Biochemist: The site on this Hpt protein from Desulfovibrionaceae is mostly helical, with acidic side chains lying among hydrophobic ones. Carboxylates are costly to take out of water, so how does an antibody Fv cover such a surface?

Structural biologist: That is the question behind each mutation. Every structure and outcome here is a computed prediction, and none comes from an assay.

Biochemist: These are the sequences, numbered sequentially along each chain rather than by an antibody convention.

Target: MNIESLSDELILDTAKSLDRLDGEVEFLREIYGLFLEDGPTRLATISNALDEGDFIKASKAAHSLKGMCGTLNASALMELALELEMACRERNKAEAMRLKNEVERLLDVVVERIAAFMA

Starting design: VH: QVQLKQSDAELVKPGASVKISCKASGYNFIYENMHWVKQKPEQGLDWIGYIFMYKGTTKYNEKFKDKVTLTADKSSSTASMHLNSLTSEDSAVYFCKRYVRTVDYWGQGTTLTVSS VL: DILMTQSHKFMSTSVGDRVSITCKASQDVYDALAWYQQKPGRSPKVLIYSITKRHTGVPDRFTGSGSGTDFTLTISNVQSEDLTDYFCQQSLILPLTFGVGTKLELK

A model of the two together, with the target as the first chain:
Amino acid sequence: MNIESLSDELILDTAKSLDRLDGEVEFLREIYGLFLEDGPTRLATISNALDEGDFIKASKAAHSLKGMCGTLNASALMELALELEMACRERNKAEAMRLKNEVERLLDVVVERIAAFMA
Amino acid sequence: QVQLKQSDAELVKPGASVKISCKASGYNFIYENMHWVKQKPEQGLDWIGYIFMYKGTTKYNEKFKDKVTLTADKSSSTASMHLNSLTSEDSAVYFCKRYVRTVDYWGQGTTLTVSS
Amino acid sequence: DILMTQSHKFMSTSVGDRVSITCKASQDVYDALAWYQQKPGRSPKVLIYSITKRHTGVPDRFTGSGSGTDFTLTISNVQSEDLTDYFCQQSLILPLTFGVGTKLELK
């Protein structure tokens, strides 16, 4: 996936999230703060599980990350997490590792966007 | 317990540069913005900018972008503010503060005095 | 930039009174409004965030209210330790901006 070609809305749609929350900026910041704690931790779980060959654990962690991204309206990362989940269910280690690296790169971008919103 | 410990008061000459540091402890600060605020007596508070500790991404108030450089050292949990070309207008108390999930913590402040 | 205006630089009161400190934003700041207390020589301490929510350990006598552009910090049953400075702050848009403060003094 070419991260530099993704639109801002596909990376993190803050406008949609704010609209759903009736403009409550501090409430969205609470939600984003939880992701800053849990999202990177979930990726670490995926990485460790793949290193150990535990595709069930990796698949469950990828599924969880996908759900978090859906809650944030981070649709590009959500789609990557879904692809990673599927690769883990198929026990395709090479594809799972490739997708995990793409997830890591896009997660870094999402985290930077969240930091800018947190102010 | 969360703490922001700032470096000691500074007395410096006009034209010099100074570094004010802020060491964070008691929490995981990597995914947090560290803010800096200037307070002059009777003039209130001015927001200077922030640094995102993760990769050192910065955002500056336009008033300070040519005066201030913010840096972060993740290994020591320390954010630093560099002030250049000091004048008497830079004499103030400088605070670091964090903003995490609706909770504010402030450092104790660092008094900078610029005097000939 | 969002201008935060506290119309009274000084307010006089007595211990036991009820006092209200006001703050007006130059535009809607939604829930991104906080109140700080600052004692001489000390760093500011947050009292209220998100307009109405008390920070941990803040006594019940401190109440935040308002919406849109008009906000109020109310101190009921003023104590001697409350006779100090109070600022509002918006965090909606950078640069973050503060009111100039209101000093609460003994009548």

The first trial is heavy-chain T57Y, in CDR-H2. How does it fare?

Structural biologist: It is predicted to weaken binding greatly. Heavy-chain Thr57 hydrogen-bonds to target Glu112, and with tyrosine there the complex has no reliable placement. The ring probably holds its hydroxyl too far out to replace that of threonine. The starting design stays.

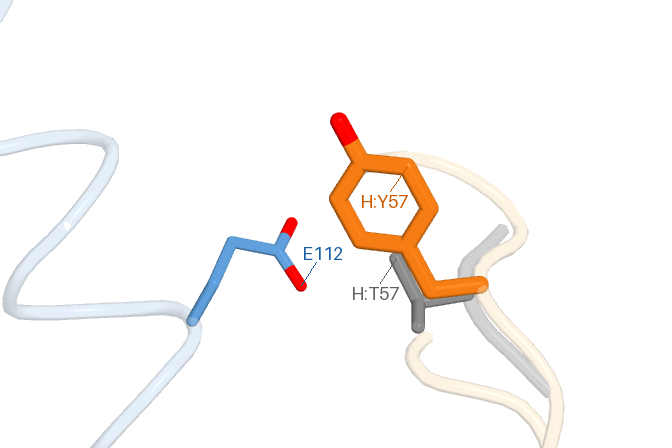
Heavy-chain T57Y laid onto the earlier pose near target Glu112, with the old side chain gray, the new one orange and target residues blue. Dashes in these pictures mark polar contacts in a single prediction; the text goes by what most predictions agree on, which may be fewer bonds.

Biochemist: What about heavy-chain N33L, in CDR-H1?

Structural biologist: Predicted affinity is much lower. Heavy-chain Asn33 hydrogen-bonds to the backbone of target Ala115. Leucine rests against target Ala115, Met118 and Ala119 but cannot make that bond. Heavy-chain His35 also loses its bond to the target Ala119 backbone, and heavy-chain Tyr31 and Tyr54 lose some packing, although light-chain Ser50 gains contact with target Glu26. The backbone at this end of the target seems to need polar partners, so asparagine stays.

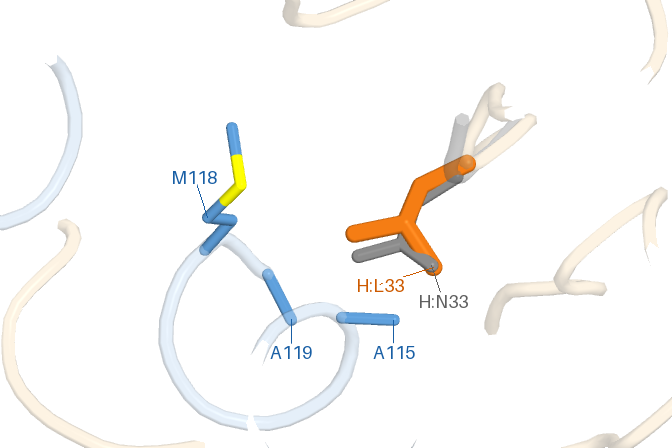
Heavy-chain N33L with target Ala115, Met118 and Ala119.

Biochemist: And light-chain S50D, in CDR-L2?

Structural biologist: That is predicted to destabilize the complex severely. Light-chain Ser50 only grazes target Glu26, and the aspartate variant yields no trustworthy pose. Repulsion is the likely cause, since a new carboxylate would sit near target Glu26 and Glu30. The mutation is dropped.

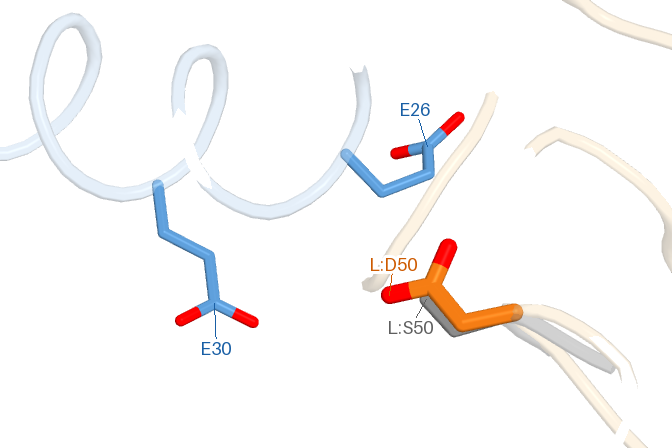
Light-chain S50D laid onto the earlier pose near target Glu26 and Glu30.

Biochemist: What happens with light-chain D31E and S91Y together, in CDR-L1 and CDR-L3?

Structural biologist: The pair is predicted to be very harmful. Light-chain Asp31 hydrogen-bonds to the backbone of target Val25 and Glu26, despite lying near acidic target Glu24. Light-chain Ser91 bonds to target Glu26 and Arg29. With both lengthened, the binding arrangement becomes uncertain. These bonds may depend on short side chains, but either mutation could be responsible, and neither is kept.

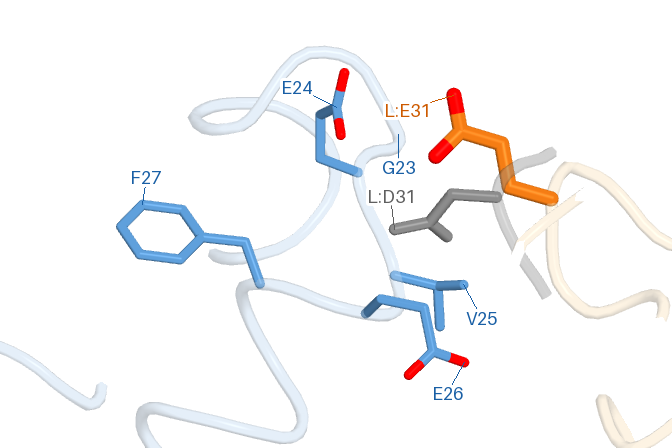
Light-chain D31E with the target stretch from Gly23 to Phe27.

Biochemist: How does heavy-chain N33F compare with the starting design?

Structural biologist: Its predicted affinity is far lower, and it is set aside. Phenylalanine cannot supply the hydrogen bond from asparagine to the target Ala115 backbone, and no dependable pose emerges. Both hydrophobic replacements point to a need for that polar group, and the ring may add crowding.

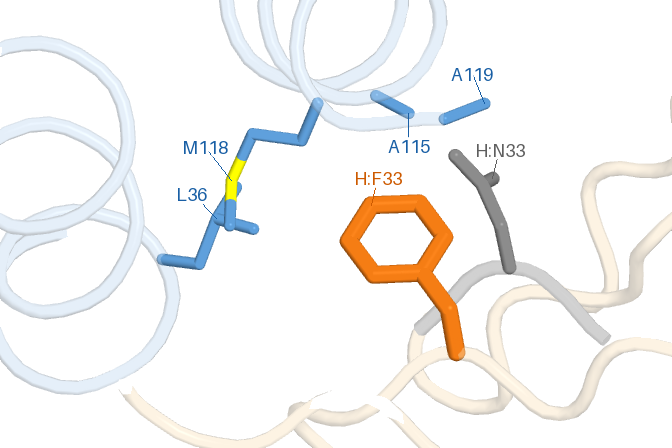
Heavy-chain N33F with target Leu36, Ala115, Met118 and Ala119.

Biochemist: Take heavy-chain Y99F, in CDR-H3, with light-chain Y30I, in CDR-L1.

Structural biologist: Together they are predicted to be harmless, with no real gain. Heavy-chain Tyr99 hydrogen-bonds to target Glu26, whereas phenylalanine keeps no lasting contact. Light-chain Tyr30 lies against target Gly23, while isoleucine merely brushes target Gly23 and Val25. Neither tyrosine appears essential, though opposing effects could cancel. The starting design remains the best design so far.

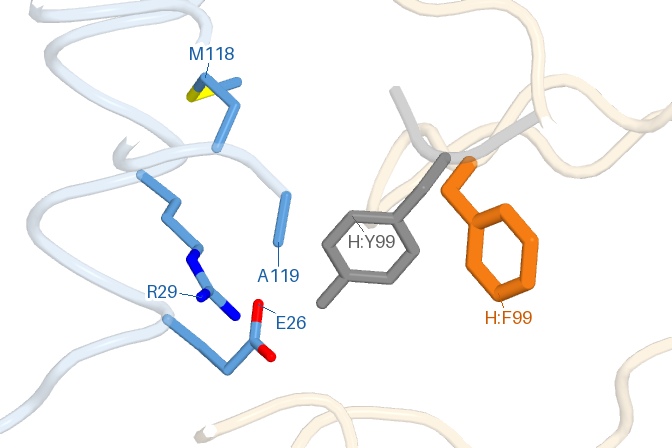
Heavy-chain Y99F with target Glu26, Arg29, Met118 and Ala119.

Biochemist: What does heavy-chain V100Y do, also in CDR-H3?

Structural biologist: It is predicted to strengthen binding. Valine makes no persistent contact, but tyrosine reaches target Glu37 and hydrogen-bonds to it. Heavy-chain Phe29 also settles against that glutamate, while heavy-chain His35 loses its packing on target Ala119. The gain plausibly comes from giving a carboxylate a donor at a previously idle position. This becomes the best design so far.

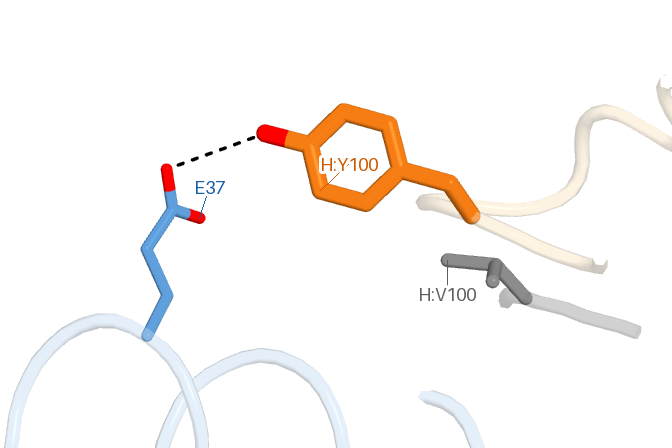
Heavy-chain V100Y with target Glu37.

Biochemist: On that background, what about the neighboring heavy-chain R101Y?

Structural biologist: This mutation is predicted to weaken binding. Heavy-chain Arg101 forms a salt bridge with target Glu37, whereas tyrosine simply lies against target Gly33. Heavy-chain Phe29 loses its contact with the glutamate too, though heavy-chain His35 regains its packing on target Ala119. A ring against glycine seems a poor exchange for a charge pair, so arginine is retained.

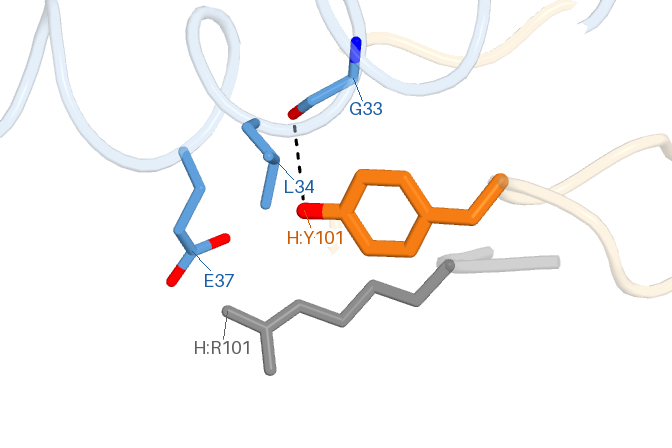
Heavy-chain R101Y with target Gly33, Leu34 and Glu37.

Biochemist: And heavy-chain Y99K combined with light-chain A32S, in CDR-L1?

Structural biologist: The combination is predicted to stabilize the complex. In the best design so far, heavy-chain Tyr99 scarcely reaches target Glu26, and light-chain Ala32 only skims target Glu26 and Arg29. Now the lysine forms a salt bridge with that glutamate, and the serine hydrogen-bonds to it. Light-chain Ser91 gives up its own bond to it, and the charge of light-chain Asp31 ends up near target Glu26 instead of Glu24. Better pairing of the Glu26 carboxylate probably explains the gain, but the credit cannot be divided. Both mutations are carried forward.

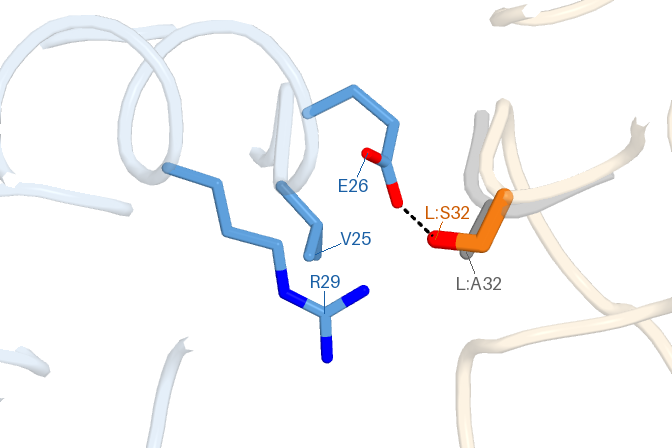
Light-chain A32S with target Val25, Glu26 and Arg29.

Biochemist: How about light-chain I93V, in CDR-L3?

Structural biologist: Predicted affinity is essentially unchanged. Neither side chain stays in contact with the target, so trimming a methyl group presumably has little to disturb. Isoleucine stays.

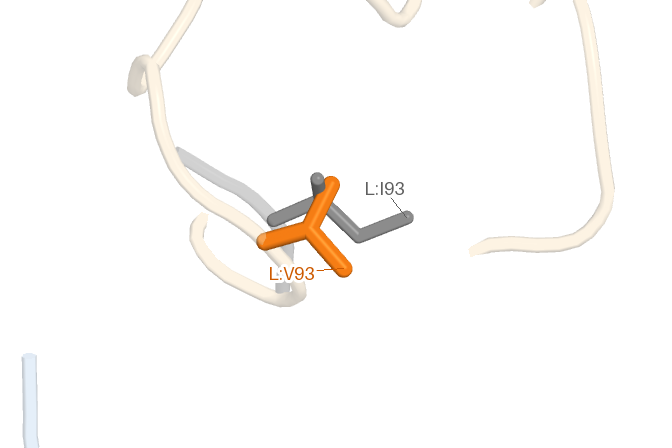
Light-chain I93V, with no target residue close enough to be drawn.

Biochemist: What comes of heavy-chain F52H, in CDR-H2?

Structural biologist: Binding is predicted to weaken sharply. Heavy-chain Phe52 sits against target Val111, Glu112 and Ala115, and histidine leaves the pose unresolved. A smaller, more polar ring probably covers this largely nonpolar patch poorly, even with a glutamate in it. Phenylalanine is kept.

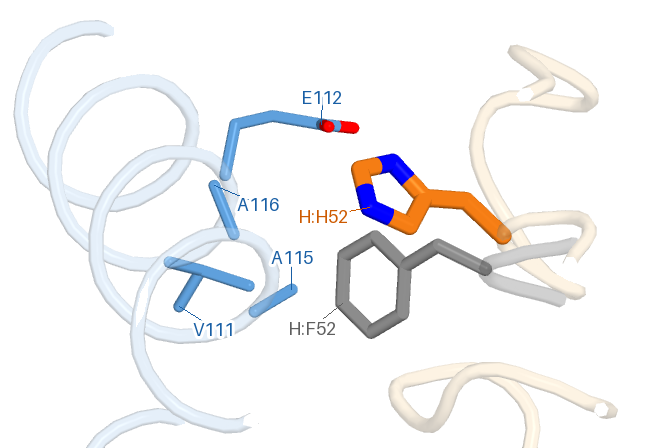
Heavy-chain F52H laid onto the earlier pose near target Val111, Glu112, Ala115 and Ala116.

Biochemist: And light-chain Y30R?

Structural biologist: It is predicted to be helpful. Tyrosine here has only a glancing contact with target Gly23, while arginine hydrogen-bonds to that residue's backbone. Light-chain Asp31 also regains packing against target Glu24. A long, flexible donor seems to suit this target loop, offering a bond that the earlier isoleucine could not. Positive charge may help near so many acids, though this arginine shows no salt bridge. It joins the best design so far.

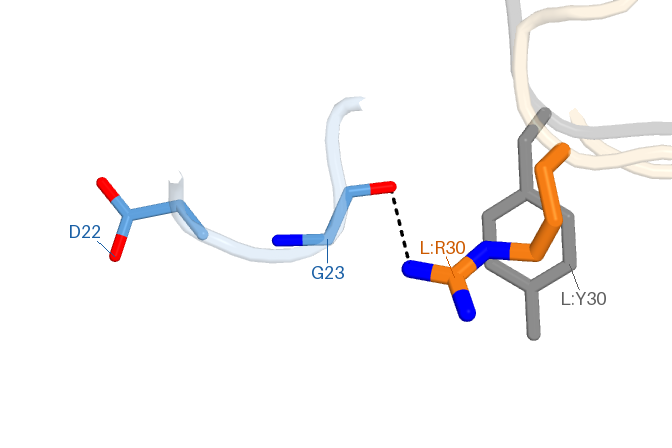
Light-chain Y30R with target Asp22 and Gly23.

Biochemist: What about heavy-chain Y54R, in CDR-H2?

Structural biologist: Predicted affinity is lower. Heavy-chain Tyr54 both hydrogen-bonds to target Asp108 and packs against it, while arginine makes a salt bridge without that packing. Heavy-chain Lys55 already pairs with this aspartate, so another positive charge may add too little to make up for the ring. Tyrosine stays.

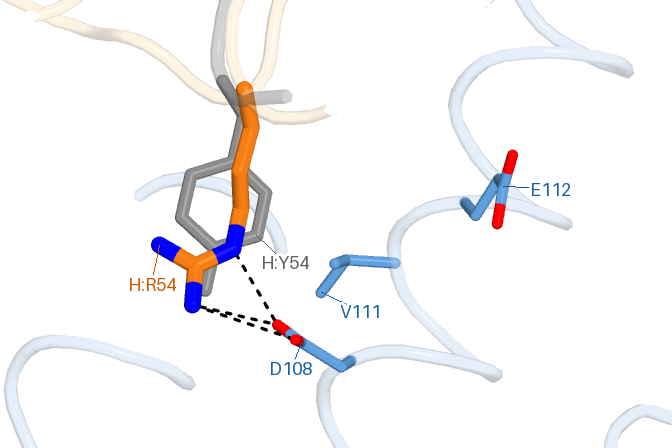
Heavy-chain Y54R with target Asp108, Val111 and Glu112.

Biochemist: How do heavy-chain F29V, in CDR-H1, and heavy-chain Y100D do together?

Structural biologist: They are predicted to destabilize the complex greatly, and are not kept. Heavy-chain Phe29 rests on target Leu36 and Glu37, and heavy-chain Tyr100 bonds to and packs against that glutamate. The variant adopts a different pose, with valine making no stable contact and aspartate just grazing target Arg20. Lost packing and repulsion from target Glu37 are both plausible causes, and this trial cannot separate them.

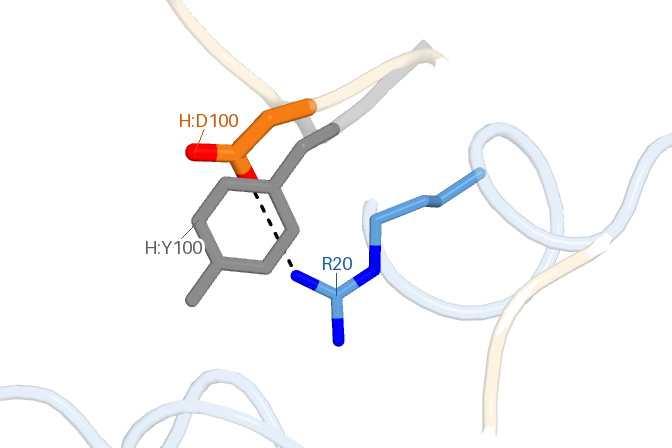
Heavy-chain Y100D near target Arg20, with the old binder laid onto the new pose.

Biochemist: Which design is best overall?

Structural biologist: The one with heavy-chain Y99K and V100Y plus light-chain Y30R and A32S. Its predicted affinity is much higher than that of the starting design, and its interface is modelled with confidence.

Final design: VH: QVQLKQSDAELVKPGASVKISCKASGYNFIYENMHWVKQKPEQGLDWIGYIFMYKGTTKYNEKFKDKVTLTADKSSSTASMHLNSLTSEDSAVYFCKRKYRTVDYWGQGTTLTVSS VL: DILMTQSHKFMSTSVGDRVSITCKASQDVRDSLAWYQQKPGRSPKVLIYSITKRHTGVPDRFTGSGSGTDFTLTISNVQSEDLTDYFCQQSLILPLTFGVGTKLELK

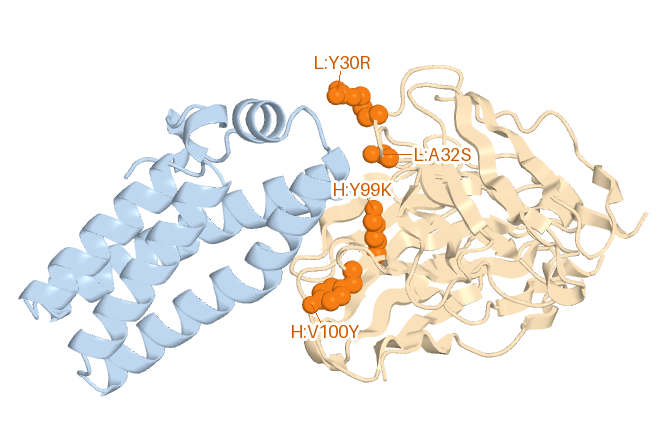
The whole final complex, with the target pale blue, the binder pale orange and side chains that differ from the start as orange spheres.

Biochemist: So what does this target want from a binder?

Structural biologist: The predictions favor giving each contacted carboxylate a positive charge and a hydroxyl where they fit. Target Glu26 takes heavy-chain Lys99 and light-chain Ser32, target Glu37 takes heavy-chain Arg101 and Tyr100, and target Asp108 takes heavy-chain Lys55 and Tyr54. Target Glu112 pairs with the short hydroxyl side chain of heavy-chain Thr57.

They also favor polar partners for the target's backbone, with heavy-chain Asn33 and His35 at its C-terminal end and light-chain Arg30 and Asp31 along Gly23 to Glu26. Light-chain Ser91 holds target Arg29. Aromatic rings suit the nonpolar patches, with heavy-chain Phe52 over target Val111 and Ala115, and heavy-chain Phe29 and Tyr31 around target Leu36.

They disfavor new acids beside the target's glutamates, bulky or hydrophobic replacements for short hydrogen-bonding residues, a polar ring at heavy-chain position 52, and giving up a tyrosine's packing to add charge at an acid that is already paired.